The target was a CdvA-like coiled-coil domain-containing protein from Nitrosopumilales, possibly a single domain of the full protein.

Target sequence: MSELGLGEVINDLRKKIYDIKLDLDQLGGPIQDMPELITSANLLRSNEHLTKVSEKQSELISAYEQYSNSLEDITKTIFGIQNDLKNLLKEQSKLISDGKSKVSTPKKKKISKRKPSKK

The starting design was an 89-residue, three-helix minibinder: SNPDPFASGRAMNKIGRDLSAIAAAIATIQSQGPSDENARKIKSLIRQLDDIGITTRAVRKAELRNIIEEAKELGSPKLLALFEAIDNQ

A model of the two together, with the target as the first chain:
């Protein structure tokens, strides 16, 4: 059974974004009380914290971009299918008309491969 | 009352199921060939896709507005400019 999985893709991306935002909240953002005495250990911890925050922000930007692209792709797919159906309607309506007329136009009969060209 | 944070995902799941059903209906119509009944089914599918397209546009616009609001919380001008440009399309 073929399913498009559009909701799963969207929900997975929203969950990813939510999890990244939760990670950012747990990291504590840029609001910090600096110690009165700056030590090498304090600077290392601050640098590691800023690196983790920067990495999570980059992940969030990428996830938002993926999410936006997925929404656009879904929209394009829907209108593409609609255009394909409009074309299918034209083809089926033409074939119905041709089928109800057992003999097509005289032009088609004159150039029929079944009679003159095959023999 | 708080908005359901997964409401957009449920709407997109329904759109996905509807599109899957439409794809199956198209395959059946093509295998059966032309008929007045199948022409009527195609016209019905075109109307369904128009409704789905309107709904998908509404979901996309609501999501882009939500993303813009969240981008303001992050303080990321690059991300905000990206999604505001997309929203204006």
């Amino acid at each position: 059974m073929s399913e498009l999985g559009l909701g799963e893709v969207i929900n997975d991306l929203r969950k990813k974004i939510y999890d990244i935002k939760l990670d950012l909240d747990q990291l504590g953002g840029p609001i910090q009380d600096m110690p009165e005495l700056i030590t090498s250990a304090n600077l290392l911890r601050s640098n590691e914290h800023l690196t983790k925050v920067s990495e999570k922000q980059s992940e969030l930007i990428s996830a938002y971009e993926q999410y936006s692209n997925s929404l656009e792709d879904i929209t394009k797919t829907i209108f593409g299918i609609q255009n394909d159906l409009k074309n299918l309607l034209k083809e089926q309506s033409k074939l119905i008309s041709d089928g109800k007329s057992k003999v097509s136009t005289p032009k088609k009969k004159k150039i029929s491969k079944r009679k003159p060209s095959k023999k | 009352s708080n908005p359901d944070p997964f409401a957009s995902g449920r709407a997109m799941n329904k759109i996905g199921r509807d599109l899957s059903a439409i794809a199956a209906a198209i395959a059946t119509i093509q295998s059966q060939g032309p008929s007045d009944e199948n022409a009527r089914k195609i016209k019905s599918l075109i109307r369904q896709l128009d409704d789905i397209g309107i709904t998908t546009r509404a979901v996309r616009k609501a999501e882009l507005r939500n993303i813009i609001e969240e981008a303001k919380e992050l303080g990321s001008p690059k991300l905000l400019a990206l999604f505001e440009a997309i929203d204006n399309q």

The site ran lengthwise along the target's helices. A largely hydrophobic stripe, including target Ile61, Tyr64, Tyr67, Leu71, Ile78, Leu85 and Leu89, was bordered by charged residues such as Arg14, Lys21 and Lys100. All structures and binding outcomes described here were computed, and none was measured. Each trial made one or two swaps in the parent, meaning the best binder so far.

## Trial 1: Pro5 and Gly53

Together, Pro5→Tyr and Gly53→Val left predicted binding essentially as it was, and the parent was kept. In a binder loop, Tyr5 preserved proline's backbone hydrogen bond to target Arg14 and also rested against that residue. On helix 2, Val53 met target Thr75, Ile78 and Phe79, where glycine had made little contact. Added contact did not guarantee a better design.

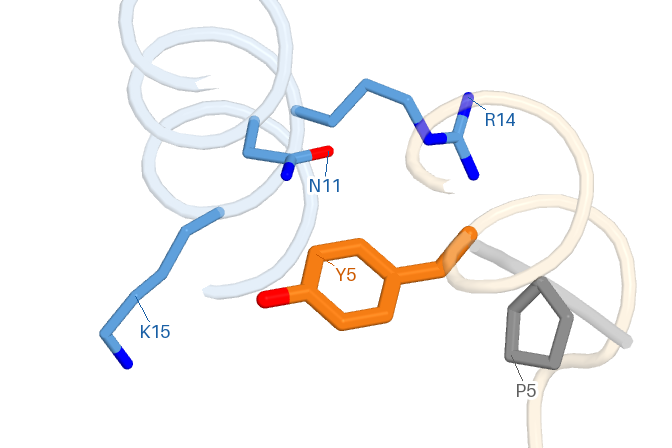
Pro5→Tyr, with the old side chain in gray, the new one in orange, and target Asn11, Arg14 and Lys15 in blue. Throughout, dashed lines are the polar contacts of just the one model drawn; the text goes by what most predictions agree on, which may be fewer bonds.

## Trial 2: Ile22 and Lys43

With Ile22→Leu and Lys43→Val on the binder, predicted affinity decreased relative to the parent, so both were dropped. Position 22 traded a faint contact with target Ile81 for one with Leu85, while position 43 stayed against target Leu89. Binder Pro34 lost its packing with target Ile96, but neither swap could be blamed individually.

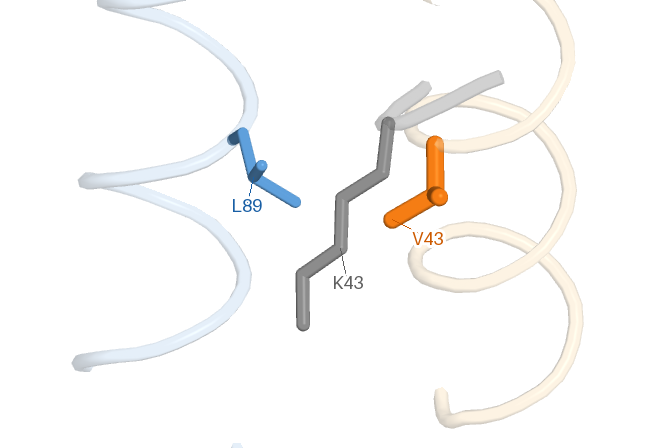
Lys43→Val beside target Leu89.

## Trial 3: Leu82

Leu82→Asn against the parent was a tie in predicted binding, and the swap was not kept. Both side chains, on helix 3, only grazed target Glu65, which may explain why a polar amide could replace a hydrocarbon here.

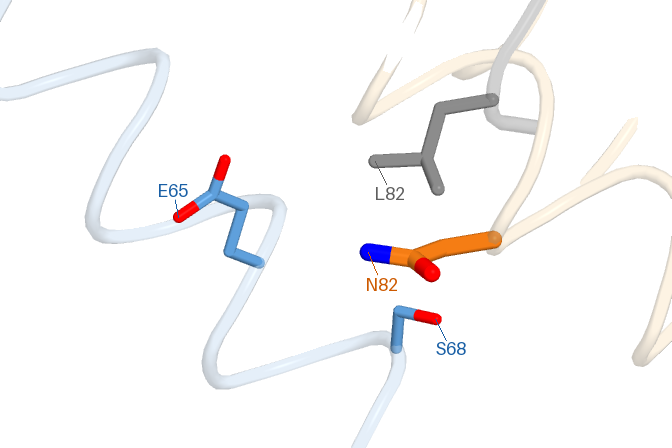
Leu82→Asn near target Glu65 and Ser68, with the old binder laid onto the new pose.

## Trial 4: Met12 and Ile67

The sequence containing Met12→Phe and Ile67→Leu was predicted to bind more tightly and became the parent. On helix 1, methionine had touched target Ile10 and Ile74, whereas phenylalanine touched Ile10 and Leu71. On helix 2, Leu67 kept isoleucine's partners, target Tyr64 and Tyr67. A rigid aromatic ring may suit the hydrophobic patch facing position 12, although the two swaps were never separated.

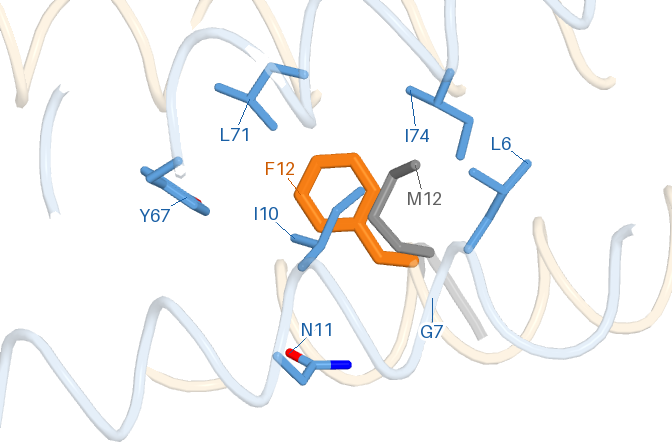
Met12→Phe among target residues including Ile10, Tyr67, Leu71 and Ile74.

## Trial 5: Ile42 and Glu63

Introduced into helix 2, Ile42→Tyr and Glu63→Trp severely compromised predicted affinity and were discarded. Tyr42 retained isoleucine's contacts with target Leu85, Leu88, Leu89 and Gln92. Trp63 gave up a salt bridge to target Arg14 and a hydrogen bond to Tyr67, lying instead against Tyr64, Tyr67 and Ser68. Either large ring may have fitted poorly.

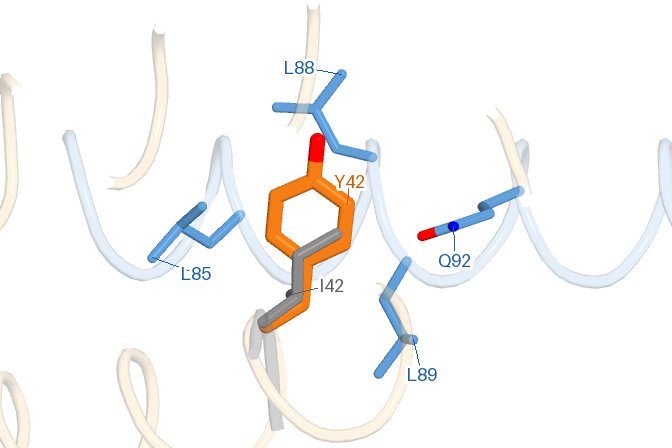
Ile42→Tyr with target Leu85, Leu88, Leu89 and Gln92.

## Trial 6: Asp36 and Leu79

For Asp36→Glu with Leu79→Val, predicted binding was steady, and the parent stood. Either acid at position 36 only brushed target Ile96. On helix 3, Val79 lost leucine's contact with target Glu65 but still reached Ile61 and Tyr64, suggesting that a smaller hydrophobic group could serve there.

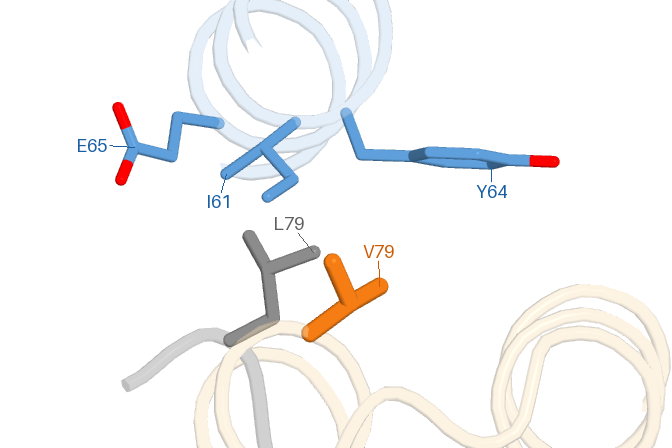
Leu79→Val with target Ile61, Tyr64 and Glu65.

## Trial 7: Ala39 and Glu63

The net effect of Ala39→Val and Glu63→Ile was to leave modelled binding about where it was, so neither was kept. Val39 made firmer contact than alanine with target Gln92. Ile63 exchanged glutamate's polar bonds for packing against target Tyr67 and Leu71. The salt bridge to target Arg14 therefore seemed dispensable, perhaps because the new packing compensated.

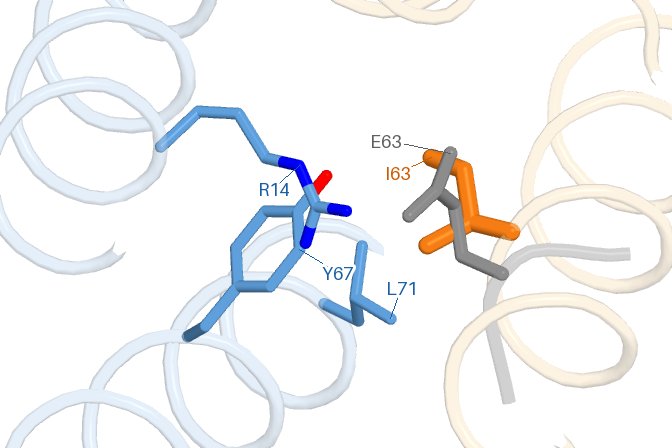
Glu63→Ile with target Arg14, Tyr67 and Leu71.

## Trial 8: Pro34 and Leu82

With Pro34→Leu and Leu82→Val, predicted affinity fell far below the parent's, and the pair was rejected. Binder Pro34 had rested against target Gln92, Leu95 and Ile96, and binder Leu82 against target Glu65. The variant could not be placed reliably on the target, leaving its contacts unknown. Since position 82 had earlier tolerated asparagine, losing a loop-stiffening proline was the likelier cause, though unproven.

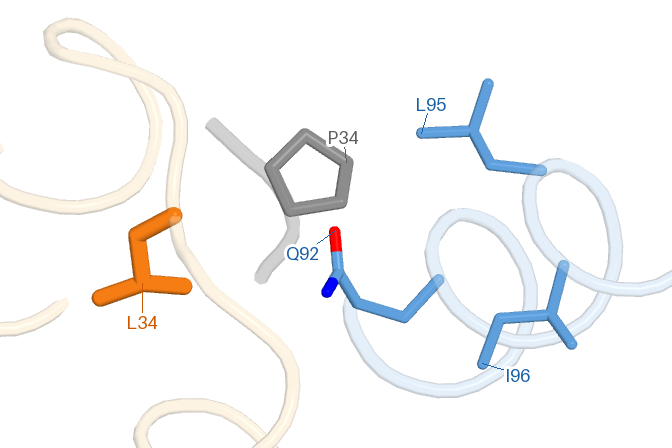
Pro34→Leu with target Gln92, Leu95 and Ile96.

## Trial 9: Leu79

Comparing Leu79→Asn with the parent gave a large advantage in predicted binding to the parent, which was retained. Leucine had contacted target Ile61, Tyr64 and Glu65, but asparagine kept only Ile61. Given the earlier tolerance of valine, this position apparently needed a nonpolar side chain. An amide is costly to bury without hydrogen-bonding partners.

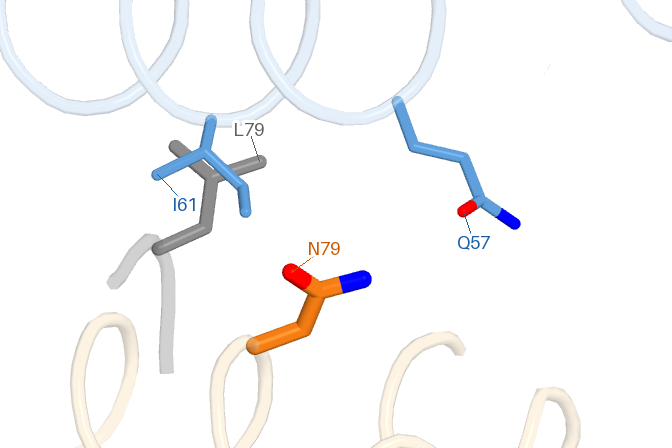
Leu79→Asn near target Gln57 and Ile61, with the old binder laid onto the new pose.

## Trial 10: Leu45 and Glu63

The sequence containing Leu45→Lys and Glu63→Lys was predicted to bind more loosely and was set aside. On helix 2, Lys45 still met target Leu85, but brought a charge to the hydrophobic stripe. Lys63 lost glutamate's bonds to target Arg14 and Tyr67 and, unlike isoleucine, scarcely reached Tyr67 or Leu71. Either lysine could have been responsible.

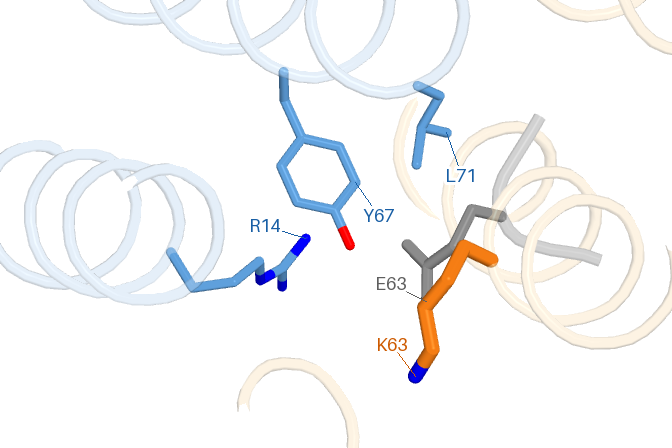
Glu63→Lys with target Arg14, Tyr67 and Leu71.

## Trial 11: Ile86

Introduced into helix 3, Ile86→Leu improved predicted affinity and was carried forward. Leucine kept the contact with target Glu72 and added Ser68, which binder Leu82 now also touched. Binder Glu70 gained a salt bridge to target Arg14. Because leucine and isoleucine are isomers, the benefit probably came from shape or from leucine's greater preference for helices.

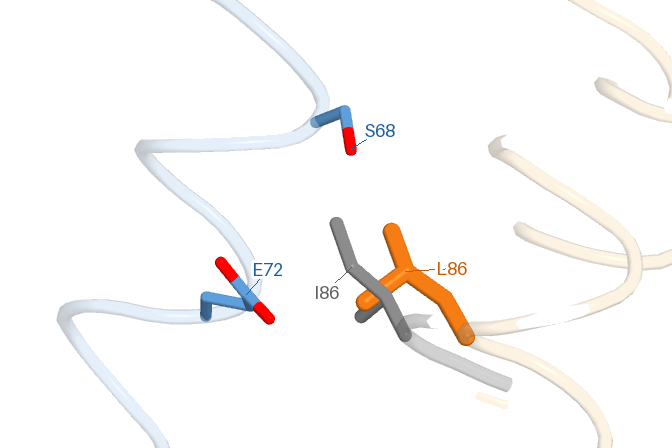
Ile86→Leu with target Ser68 and Glu72.

## Trial 12: Phe83

For Phe83→Leu, predicted binding was lower, so phenylalanine stayed. Its ring on helix 3 had lain against target Tyr64 and Ser68, whereas leucine merely skimmed Ser68. Hydrophobicity alone seemed insufficient here without the reach and flat face of the ring.

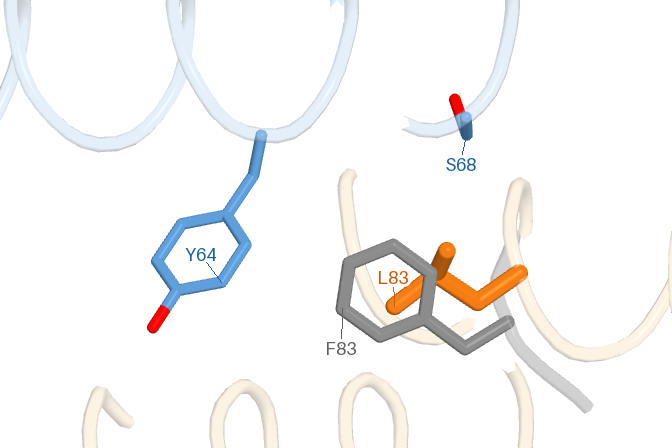
Phe83→Leu with target Tyr64 and Ser68.

## Trial 13: Asn66

Asn66→Lys did essentially nothing to predicted binding and was not adopted. Both side chains, on helix 2, made only glancing contact with target Arg14, so the added positive charge was probably too peripheral to matter.

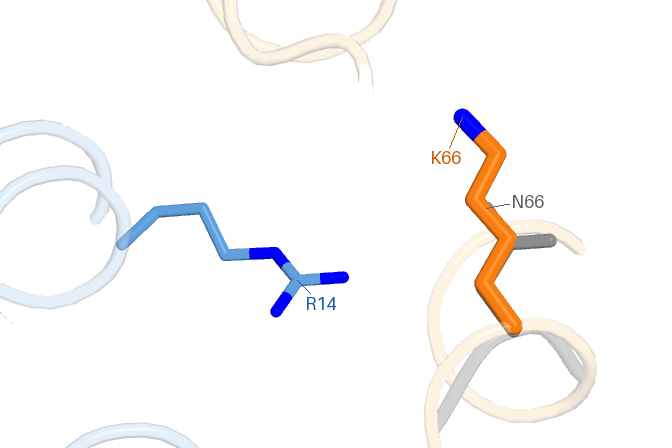
Asn66→Lys near target Arg14.

## Trial 14: Asn38 and Glu70

With Asn38→Gly and Glu70→Lys on helix 2, predicted affinity roughly matched the parent's, and neither was kept. Position 38 remained at the fringe of target Gln92. Lys70 still leaned on target Tyr64, but lost the hydrogen bond to it and the salt bridges to Arg14 and Lys21, and placed a like charge near Lys21. A new bridge from binder Arg60 to target Glu72 may have compensated, although the contacts did not fully explain the tie.

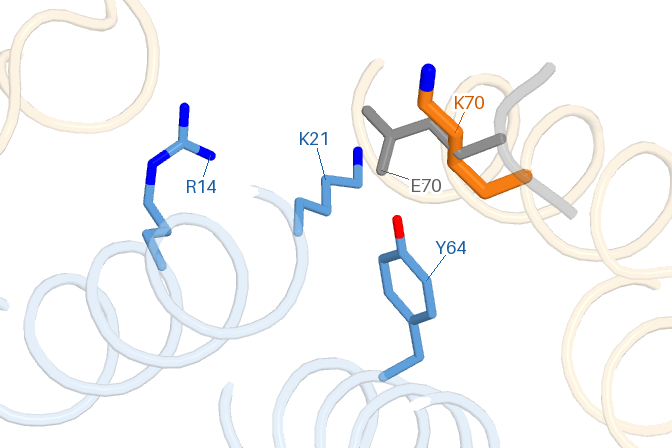
Glu70→Lys with target Arg14, Lys21 and Tyr64.

## Trial 15: Gly53

Gly53→Phe versus the parent was a draw in modelled binding, so glycine remained. The ring covered target Ile78 and Phe79, where glycine had hardly reached Ile78. As in the valine-containing variant of trial 1, filling this space brought no evident benefit.

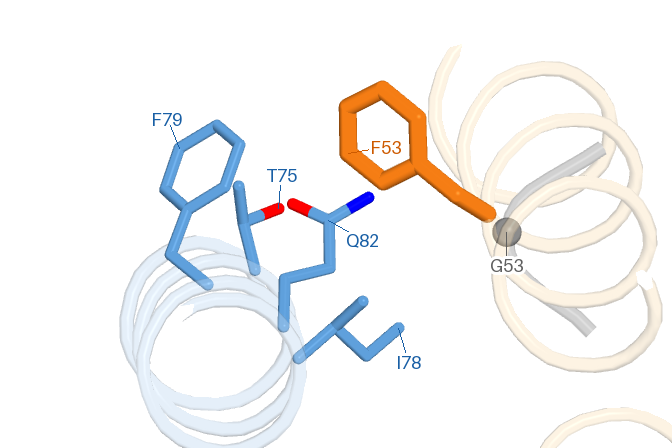
Gly53→Phe with target Thr75, Ile78, Phe79 and Gln82.

## Trial 16: Ser1

The sequence containing Ser1→Tyr was expected to bind about as tightly as the parent, which was kept. Neither residue at the binder's amino terminus made lasting contact with the target, so the ring presumably had little to contribute.

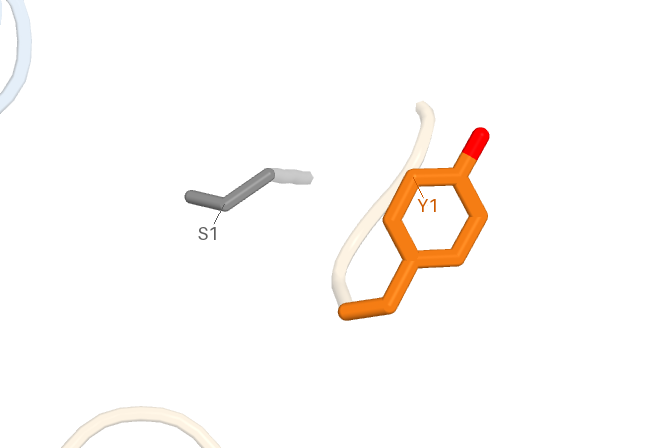
Ser1→Tyr, with the old binder laid onto the new pose and no target residue close enough to draw.

## Trial 17: Ser8 and Thr56

Introduced together, Ser8→Ala and Thr56→Val improved predicted affinity and gave a new parent. On helix 1, Ala8 lightly touched target Ile10 and Tyr67, where serine had no consistent partner. On helix 2, Val56 extended threonine's contact with target Ile78 to Thr75 and Phe79. Both swaps removed a hydroxyl, plausibly suiting these largely nonpolar surfaces. The binder also shifted on the target, and neither swap could be credited alone.

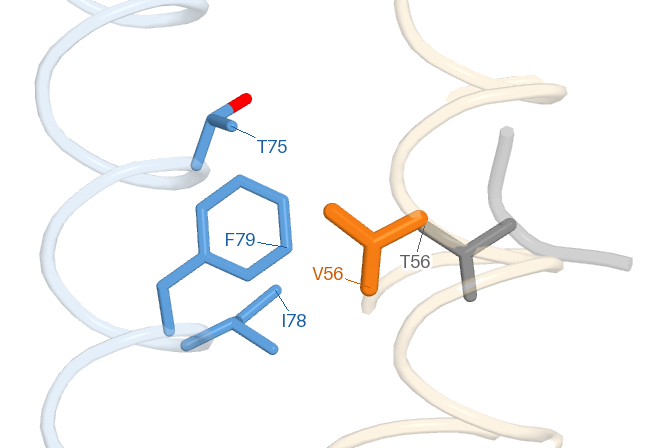
Thr56→Val with target Thr75, Ile78 and Phe79, the old binder being laid onto the new pose.

## Trial 18: Phe6

For Phe6→Asn, computed binding held steady, and the parent was retained. The ring on helix 1 had lain against target Asn11, Arg14 and Lys15, while asparagine only grazed the first two. Packing over this polar patch apparently added little.

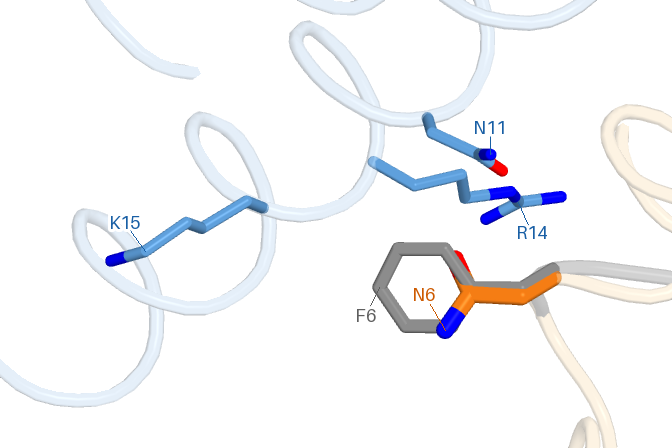
Phe6→Asn with target Asn11, Arg14 and Lys15.

## Trial 19: Arg17

Arg17→Tyr left predicted binding much as it was and was not carried forward. This helix 1 position exchanged a marginal contact with target Glu3 for another with Leu4, consistent with a minor role at the edge of the site.

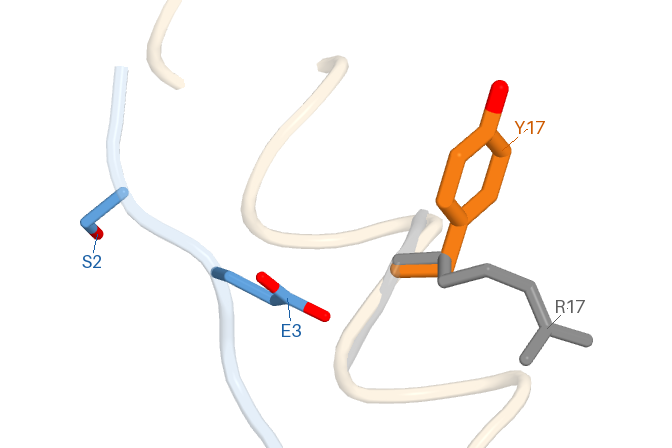
Arg17→Tyr near target Ser2 and Glu3.

## The resulting design

The best design came from trial 17 and was predicted to bind far better than the start. It carried Ser8→Ala, Met12→Phe, Thr56→Val, Ile67→Leu and Ile86→Leu, and its interface was modelled with confidence.

Final sequence: SNPDPFAAGRAFNKIGRDLSAIAAAIATIQSQGPSDENARKIKSLIRQLDDIGITVRAVRKAELRNLIEEAKELGSPKLLALFEALDNQ

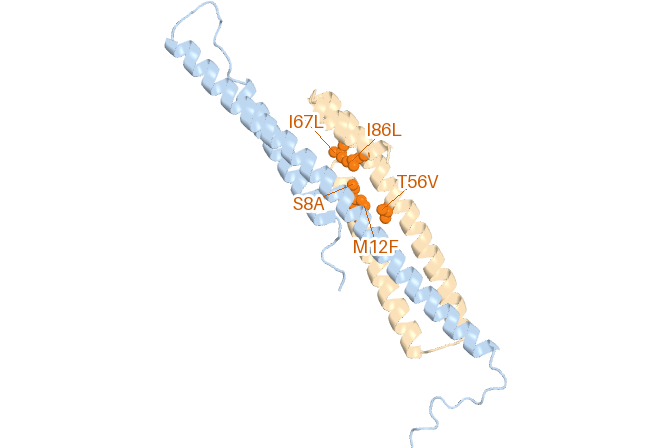
The final complex, with the target in pale blue, the binder in pale orange, and side chains that differ from the start as orange spheres.

The predictions favored a binder that matched the target's long stripe with nonpolar side chains. Binder Phe12 and Val56 covered its middle, around target Leu71, Ile78 and Phe79, and binder Leu67 met target Tyr64 and Tyr67, though each arrived in a paired swap. Binder Ile26, Ile42, Leu45, Ile46 and Leu49 continued the packing around target Leu85 and Leu89. Single swaps gave the clearest preferences, all on helix 3: a hydrophobic residue at 79, phenylalanine over leucine at 83, and leucine over isoleucine at 86.

Binder Glu63 and Glu70 paired with target Arg14, yet each could be replaced in one paired swap without predicted loss. Extra bulk at binder positions 1, 5 and 53 earned nothing. The predictions argued against asparagine at 79 and, less certainly because the swaps came in pairs, against replacing Pro34, combining Leu22 with Val43, placing large rings at 42 and 63, or placing lysines at 45 and 63. Overall, they favored modest adjustments to hydrophobic fit along the existing interface.